Student: One alanine on the target, a DUF1993 domain-containing protein from Pseudomonadota, is met by three aromatic side chains of this nanobody. How should I judge edits to such an interface?

The target is: MSLSMHSISIPVFTRQLNNLSTILGIAAANAETRKIEQGVFLNARLAPDMFPLSRQVQIACDTAKSGAALLAGVEAPSHADDETSIAELQARIAKVLEFVGSISAAQLDGSEDRTVTLKRRDKETHFQGQAFLLDHVLPNFYFHLTTTYAILRHNGVDIGKRDFLGTR

The starting nanobody is: QLQLVESGGGLVQPGGSLRLSCEASGFTFSDDNMYWYRQAPGKQRELVAFIYNRGSTYYADSVKGRFTISRDNAKNTVYLQMNSLRPEDTAIYYCAKVATTPYYGGFYWGKGTPVTVSS

Structure prediction before any mutation:
């Protein structure tokens, strides 16, 4: 078995997004048991200038979705940033899982050497595909996953590294 | 060998009810999150409902209040109770779980069970 752009991206996004969805389920159960309105969790943040839980999840999802789409040269579906419940965030995860799962190894073959253009506001940034995945997509993805974990753990949700890694 | 086998689909009149079942094998069912999707002719597949291993649930707006997802871990089965069915609910309904192997991404899908709602 050899490494490919597919093998180091799509299964990674899939596994980690599934772990995130499970962690969010634990958070929802925690809120219900403690009689905490979910909006309190959704708006929780580690610092006043950091994004709240809902945005951390949205950005993690968007990072995997857009990263996969740009590497494969396909258009990503649009997802509105309007979730008001943990279950709705989990529904976003499910939509991204379906999308990234639709991308074949053939669509990613050769992307390591392909120029990928990221447009944000009035700036374009150009990457080689391997550097895009390894230096931008994956670090950003893990940043927001870990921040999501940290917000929930800080608020007393009973999760640990096993939940983050998905190991049992 | 992982398998998801849907059943319970059929032809039903508007306002009727159906109960879909998905029997799972080849993985630890009680640890997994389970999903129902549907695909109408000529349309993209869409999320209908999901239930997590600890029992929390989600429903798409189009089915909320009419559909109920549940699971029986002793029988390795997830259910979708569909009430007050409408012609717009006509689709092939798929049971799904997230792929967890290092070689596969996205969902592992069942073969689907067709549901037709027409007068």
């Amino acid at each position: 078995m050899s490494l490919s752009m597919h093998s180091i991206s799509i299964p990674v996004f899939t596994r980690q997004l599934n772990n995130l969805s499970t962690i969010l389920g634990i958070a929802a159960a925690n809120a219900e048991t403690r009689k905490i309105e979910q909006g309190v969790f959704l708006n929780a943040r580690l610092a006043p200038d950091m994004f709240p839980l809902s945005r951390q999840v949205q950005i993690a999802c968007d990072t995997a979705k857009s990263g996969a789409a740009l590497l494969a040269g396909v258009e990503a579906p649009s997802h509105a940033d309007d979730e008001t419940s943990i279950a709705e965030l989990q529904a976003r995860i499910a939509k991204v899982l379906e999308f990234v799962g639709s991308i074949s190894a053939a669509q990613l073959d050769g992307s390591e050497d392909r120029t990928v253009t990221l447009k944000r506001r009035d700036k374009e940034t150009h990457f080689q595909g391997q550097a895009f995945l390894l230096d931008h997509v994956l670090p950003n993805f893990y940043f927001h996953l870990t921040t999501t974990y940290a917000i929930l753990r800080h608020n007393g949700v009973d999760i640990g590294k096993r939940d983050f890694l998905g190991t049992r | 060998q992982l398998q998801l086998v849907e059943s319970g689909g059929g032809l039903v009149q508007p306002g009727g009810s159906l109960r879909l079942s998905c029997e799972a094998s080849g993985f630890t069912f009680s640890d997994d999150n389970m999903y129902w999707y549907r695909q109408a002719p000529g349309k993209q597949r869409e999320l209908v409902a999901f239930i997590y291993n600890r029992g929390s649930t989600y429903y798409a707006d189009s089915v909320k209040g009419r559909f109920t997802i549940s699971r029986d871990n002793a029988k390795n089965t997830v259910y979708l109770q569909m009430n007050s069915l409408r012609p717009e609910d006509t689709a092939i309904y798929y049971c799904a779980k997230v792929a967890t192997t290092p070689y596969y991404g996205g969902f592992y899908w069942g073969k689907g069970t067709p549901v037709t709602v027409s007068s």

Tutor: Every structure and binding outcome here is computed rather than measured. That alanine is target A94, met by binder Y35, Y37 and F107; numbering runs sequentially along each chain, without an antibody scheme. Each step edits the incumbent, the best design so far, and only improvements carry forward.

Student: Binder Y35, in CDR1, rests against target A94. True or false: Y35W would boost predicted affinity.

Tutor: False; predicted affinity falls sharply. The variant has no reliable pose, so its contacts are unknown. Perhaps the larger ring cannot fit where tyrosine does.

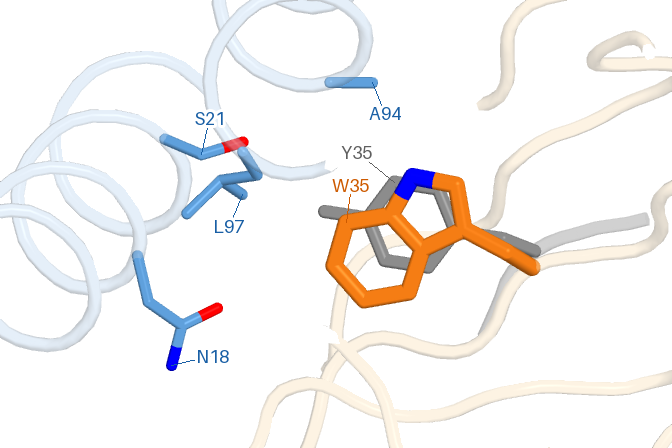
Y35W, with the old side chain gray, the new one orange, and target N18, S21, A94 and L97 blue. Dashes in these pictures mark polar contacts in a single prediction; the text counts only contacts that most of the models share.

Student: Binder T100, in CDR3, makes no consistent target contact. Does T100V make the binder stickier?

Tutor: Yes, it is predicted to be stickier, and becomes the incumbent. Valine packs against target P11, T14 and R15, although binder V98 loses target L97. Replacing a hydroxyl with a methyl probably suits the nonpolar parts of that patch.

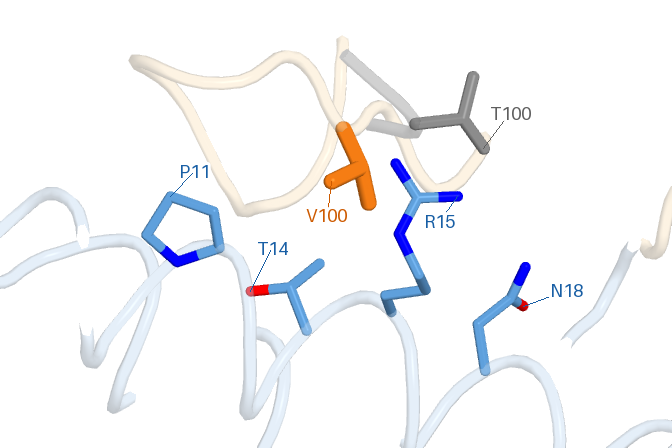
T100V beside target P11, T14, R15 and N18.

Student: Nearby, binder V98 leans on target N18. Is V98G expected to enhance or reduce affinity?

Tutor: It is expected to reduce it greatly. No dependable binding pose emerges. Glycine removes the side chain and loosens the backbone, so it may leave a cavity or unsettle CDR3.

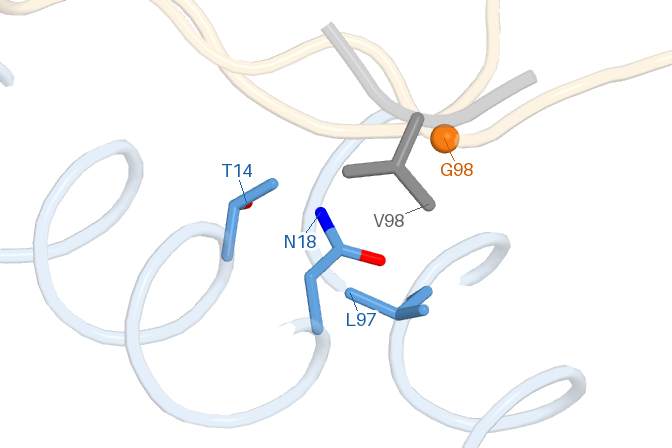
V98G with target T14, N18 and L97.

Student: Binder R54, in CDR2, grazes target I26. Is R54K an upgrade over the incumbent?

Tutor: No, it is a sideways move in predicted binding, so arginine stays. Lysine just brushes target A29. Both are long, positive side chains with marginal contact, which may explain the tolerance.

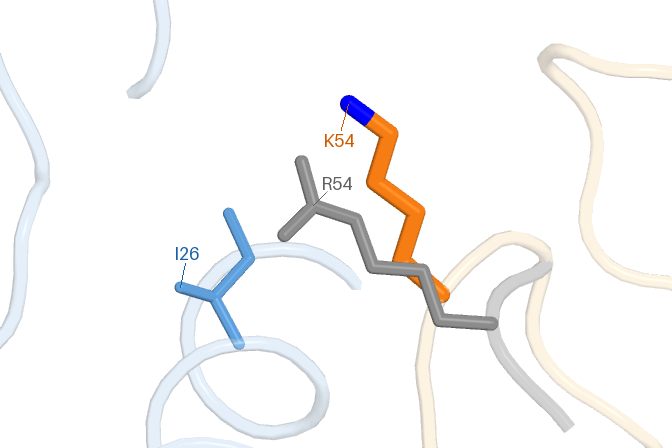
R54K near target I26.

Student: Binder F107, in CDR3, lies against target A94, L97 and E98. Does F107R push affinity up or down?

Tutor: Far down, in the prediction, and the variant cannot be placed with confidence. Target E98 might seem to invite a positive charge, but this spot probably needs the ring's nonpolar surface.

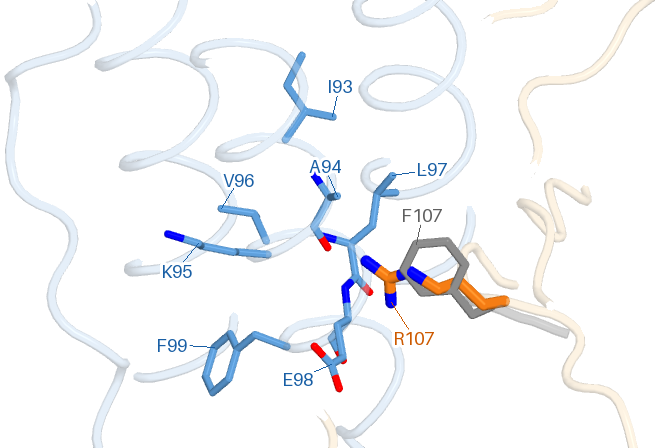
F107R laid onto the earlier design's pose, with target residues including A94, L97 and E98.

Student: Binder Y103, in CDR3, skims target M1, S2, H6 and P11. Consider Y103D. Does it raise, lower or preserve binding?

Tutor: It roughly preserves modelled binding and is not kept. Aspartate retains only a faint contact with target H6. Tolerance of such different chemistry suggests that this side chain contributes little.

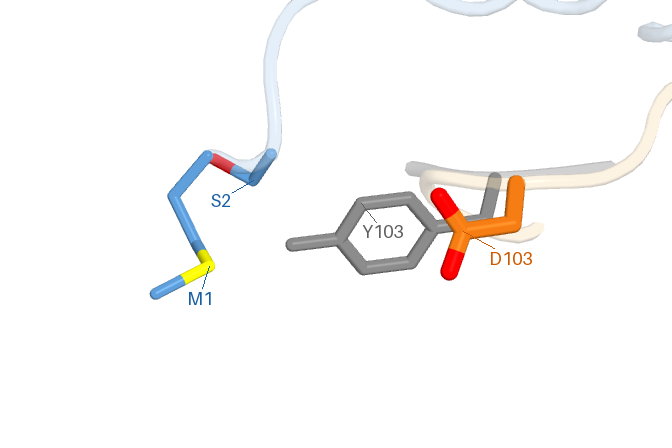
Y103D near target M1 and S2.

Student: Binder G105, also in CDR3, lightly touches target I10, P11, T14 and G101. True or false: G105W would boost affinity.

Tutor: False; computed affinity drops steeply. Tryptophan does pack against target H6, I10 and P11, so the contacts don't explain the loss. The loop may need glycine's small size or backbone freedom.

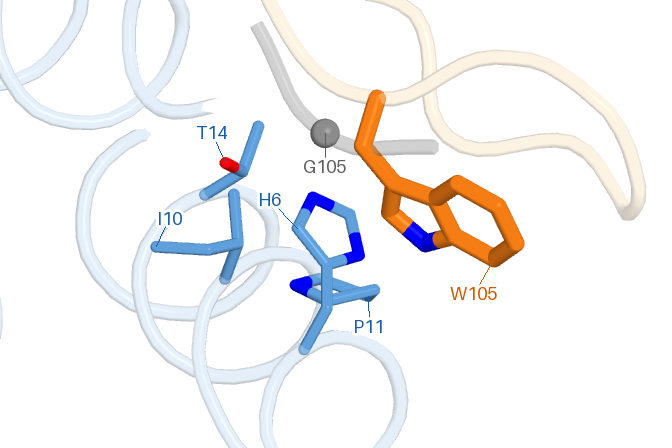
G105W with target H6, I10, P11 and T14.

Student: Back to binder Y35, resting on target A94. Does Y35R make the binder stickier?

Tutor: No, it is predicted to be much less sticky. Arginine only grazes target N18, S21 and L97, and binder F50 loses target A91. Since tryptophan also fares badly, the position seems to need an uncharged side chain of tyrosine's size and shape.

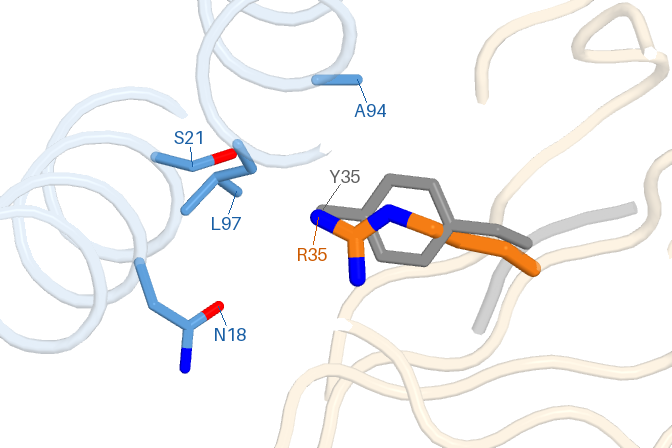
Y35R among target N18, S21, A94 and L97.

Student: Binder Y104, in CDR3, just reaches target P11. Is Y104M expected to enhance or reduce affinity?

Tutor: It is expected to do neither, and the incumbent stands. Methionine makes the same glancing contact, suggesting that the ring adds little here.

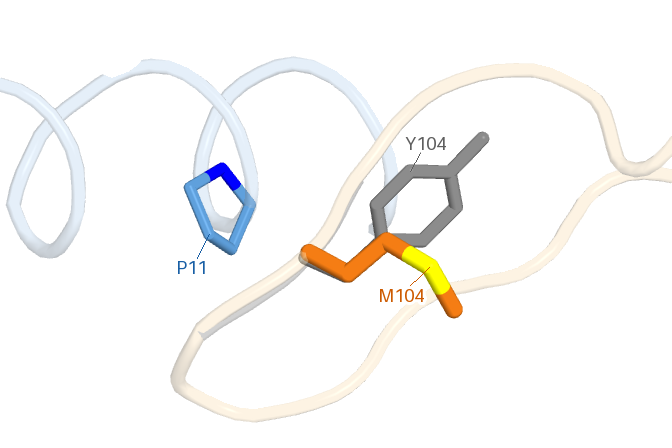
Y104M beside target P11.

Student: Binder Y58, in CDR2, covers target A87 and A91. Is Y58L an upgrade?

Tutor: No, it is a predicted downgrade. Leucine meets target A87 and Q90, while binder Y35 loses target A94 and binder F50 loses target A91. Hydrogen bonds gained from binder N33 and Y37 to target T22 and E98, respectively, apparently cannot compensate. The broad ring may help seat its neighbours against this alanine-rich helix.

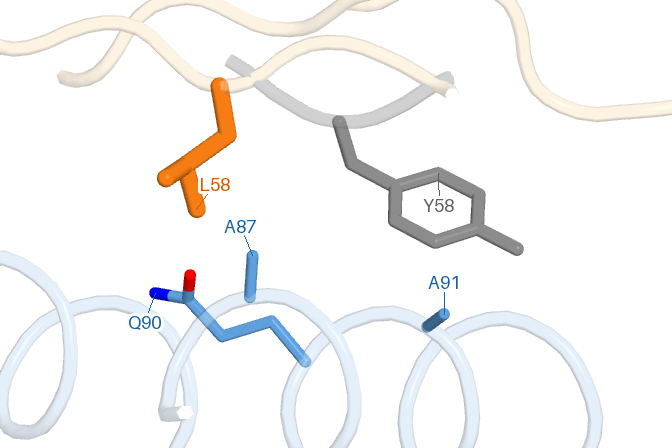
Y58L with target A87, Q90 and A91.

Student: Binder Y52, in CDR2, hydrogen-bonds to the backbone of target T22 and packs against T22 and G25. Would you say Y52L pushes affinity up or down?

Tutor: Up, by prediction, so Y52L joins T100V in the incumbent. Leucine only brushes target S21, G25 and Q90, and the hydrogen bond is gone. The contacts don't account for the gain, though a smaller side chain might let the surfaces settle together more easily.

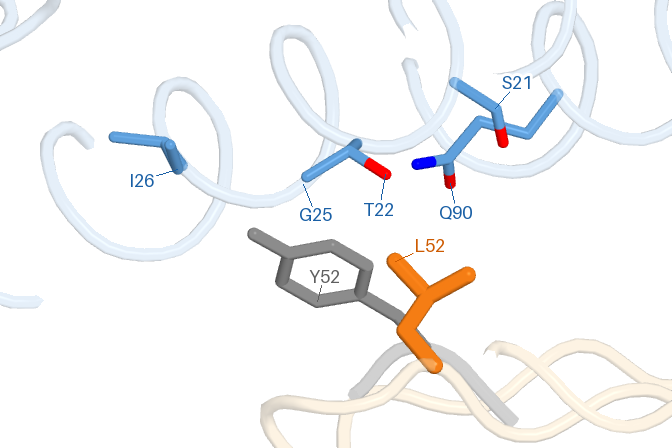
Y52L with target S21, T22, G25, I26 and Q90.

Student: Binder N33, in CDR1, hydrogen-bonds to target T22. Consider N33L. Does it raise, lower or preserve binding?

Tutor: It lowers predicted binding. Leucine sits against target S21, and binder R54 loses its packing with target I26. A hydrocarbon side chain cannot make the hydrogen bond, which is probably part of the cost.

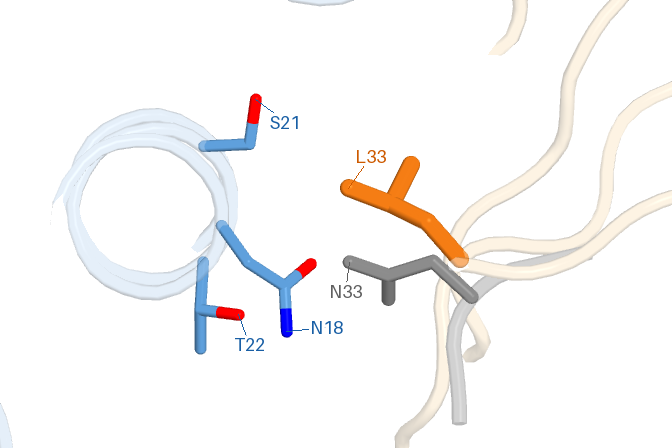
N33L beside target N18, S21 and T22.

Student: Binder G106, in CDR3, hydrogen-bonds through its backbone to target T14. True or false: G106L would boost affinity.

Tutor: False; modelled affinity goes down. Leucine scarcely touches target T14, and the bond disappears. Binder L47 and V98 gain packing, but binder V100, Y103 and F107 lose target P11, M1 and A94, respectively. Adding a side chain seems to shift how the loop sits.

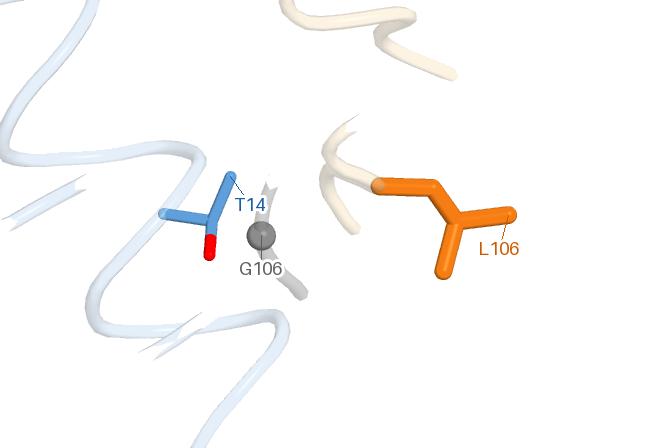
G106L at target T14, with the old binder laid onto the new pose.

Student: Starting again from that glycine and its bond to target T14, does G106D make the binder stickier?

Tutor: No, far less sticky in the prediction. Aspartate also loses the bond and merely grazes target T14. Binder V100 and F107 again lose target P11 and A94, despite new contacts for binder N33 and V98. Both edits suggest there is little room for a side chain, and a poorly paired charge may add to the penalty.

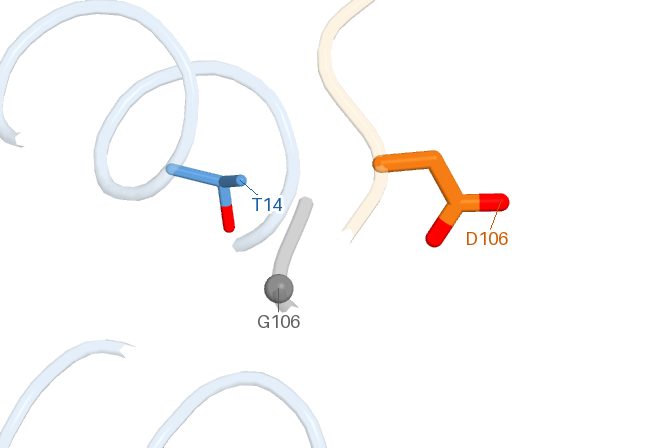
G106D at target T14, with the old binder superimposed on the new pose.

Student: Binder N33 still has its hydrogen bond to target T22. Is N33H expected to enhance or reduce affinity?

Tutor: It is expected to enhance it, and the incumbent takes on N33H. Histidine keeps the bond and also packs against target T22. Read alongside N33L, this suggests that extra packing pays here when the polar contact survives.

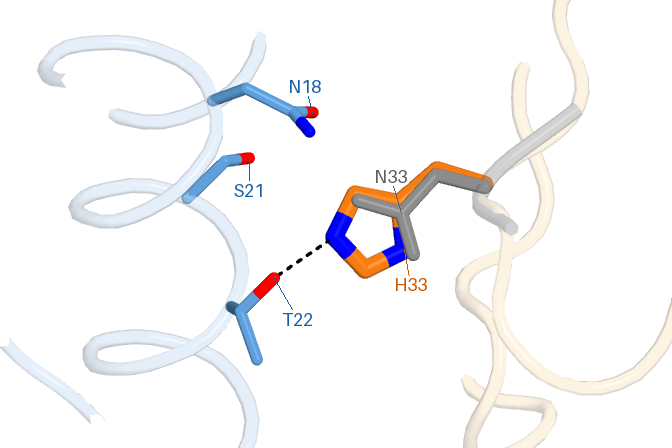
N33H beside target N18, S21 and T22.

Student: Binder F50, in CDR2, presses against target Q90 and A91. Is F50Y an upgrade over the incumbent?

Tutor: No, it is a large predicted downgrade. Tyrosine lands on target A29 instead, suggesting that the binder has shifted. The added hydroxyl may find neither room nor a partner in the original pose.

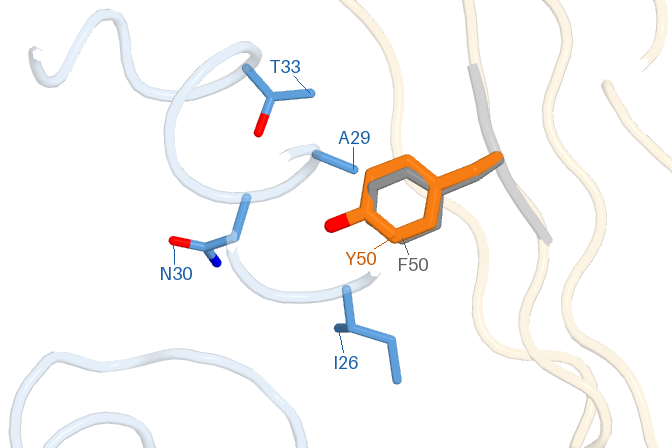
F50Y with target I26, A29, N30 and T33, the old binder laid onto the new pose.

Student: Which design comes out best overall?

Tutor: N33H/Y52L/T100V, with far better predicted binding than the start and a confidently modelled interface. Its sequence is: QLQLVESGGGLVQPGGSLRLSCEASGFTFSDDHMYWYRQAPGKQRELVAFILNRGSTYYADSVKGRFTISRDNAKNTVYLQMNSLRPEDTAIYYCAKVAVTPYYGGFYWGKGTPVTVSS

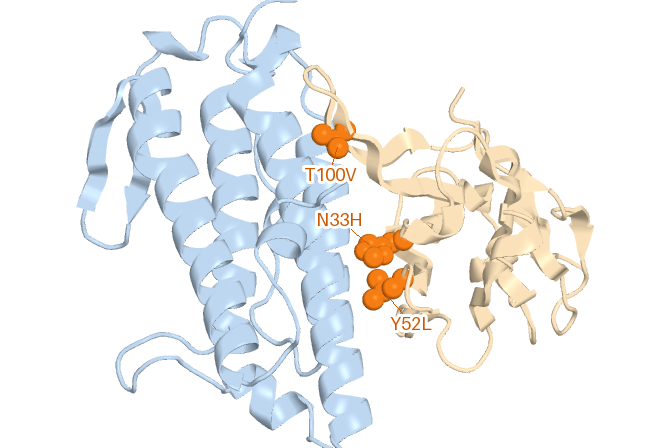
The whole final complex, target pale blue and binder pale orange, with the N33H/Y52L/T100V side chains as orange spheres.

Student: So what does this target want from a binder?

Tutor: The predictions favor closely fitted aromatic rings along the target helix from A87 to E98: binder Y35, F50, Y58 and F107. Framework residues Y37, L47 and W109 also contact it, though no step tests them.

Along the target stretch from P11 to T22, they favor compact nonpolar side chains at binder positions 98 and 100, glycines at 105 and 106, and a residue at 33 that both hydrogen-bonds and packs, as histidine does. At binder position 52 they prefer leucine to tyrosine; in the final design it rests against target Q90.

Binder positions 54, 103 and 104 each tolerate the one replacement tried. The things to avoid are enlarging the rings at 35 and 50, replacing those at 35 or 107 with arginine, stripping the side chain from 98, and adding side chains at 105 or 106, even where that creates new contacts.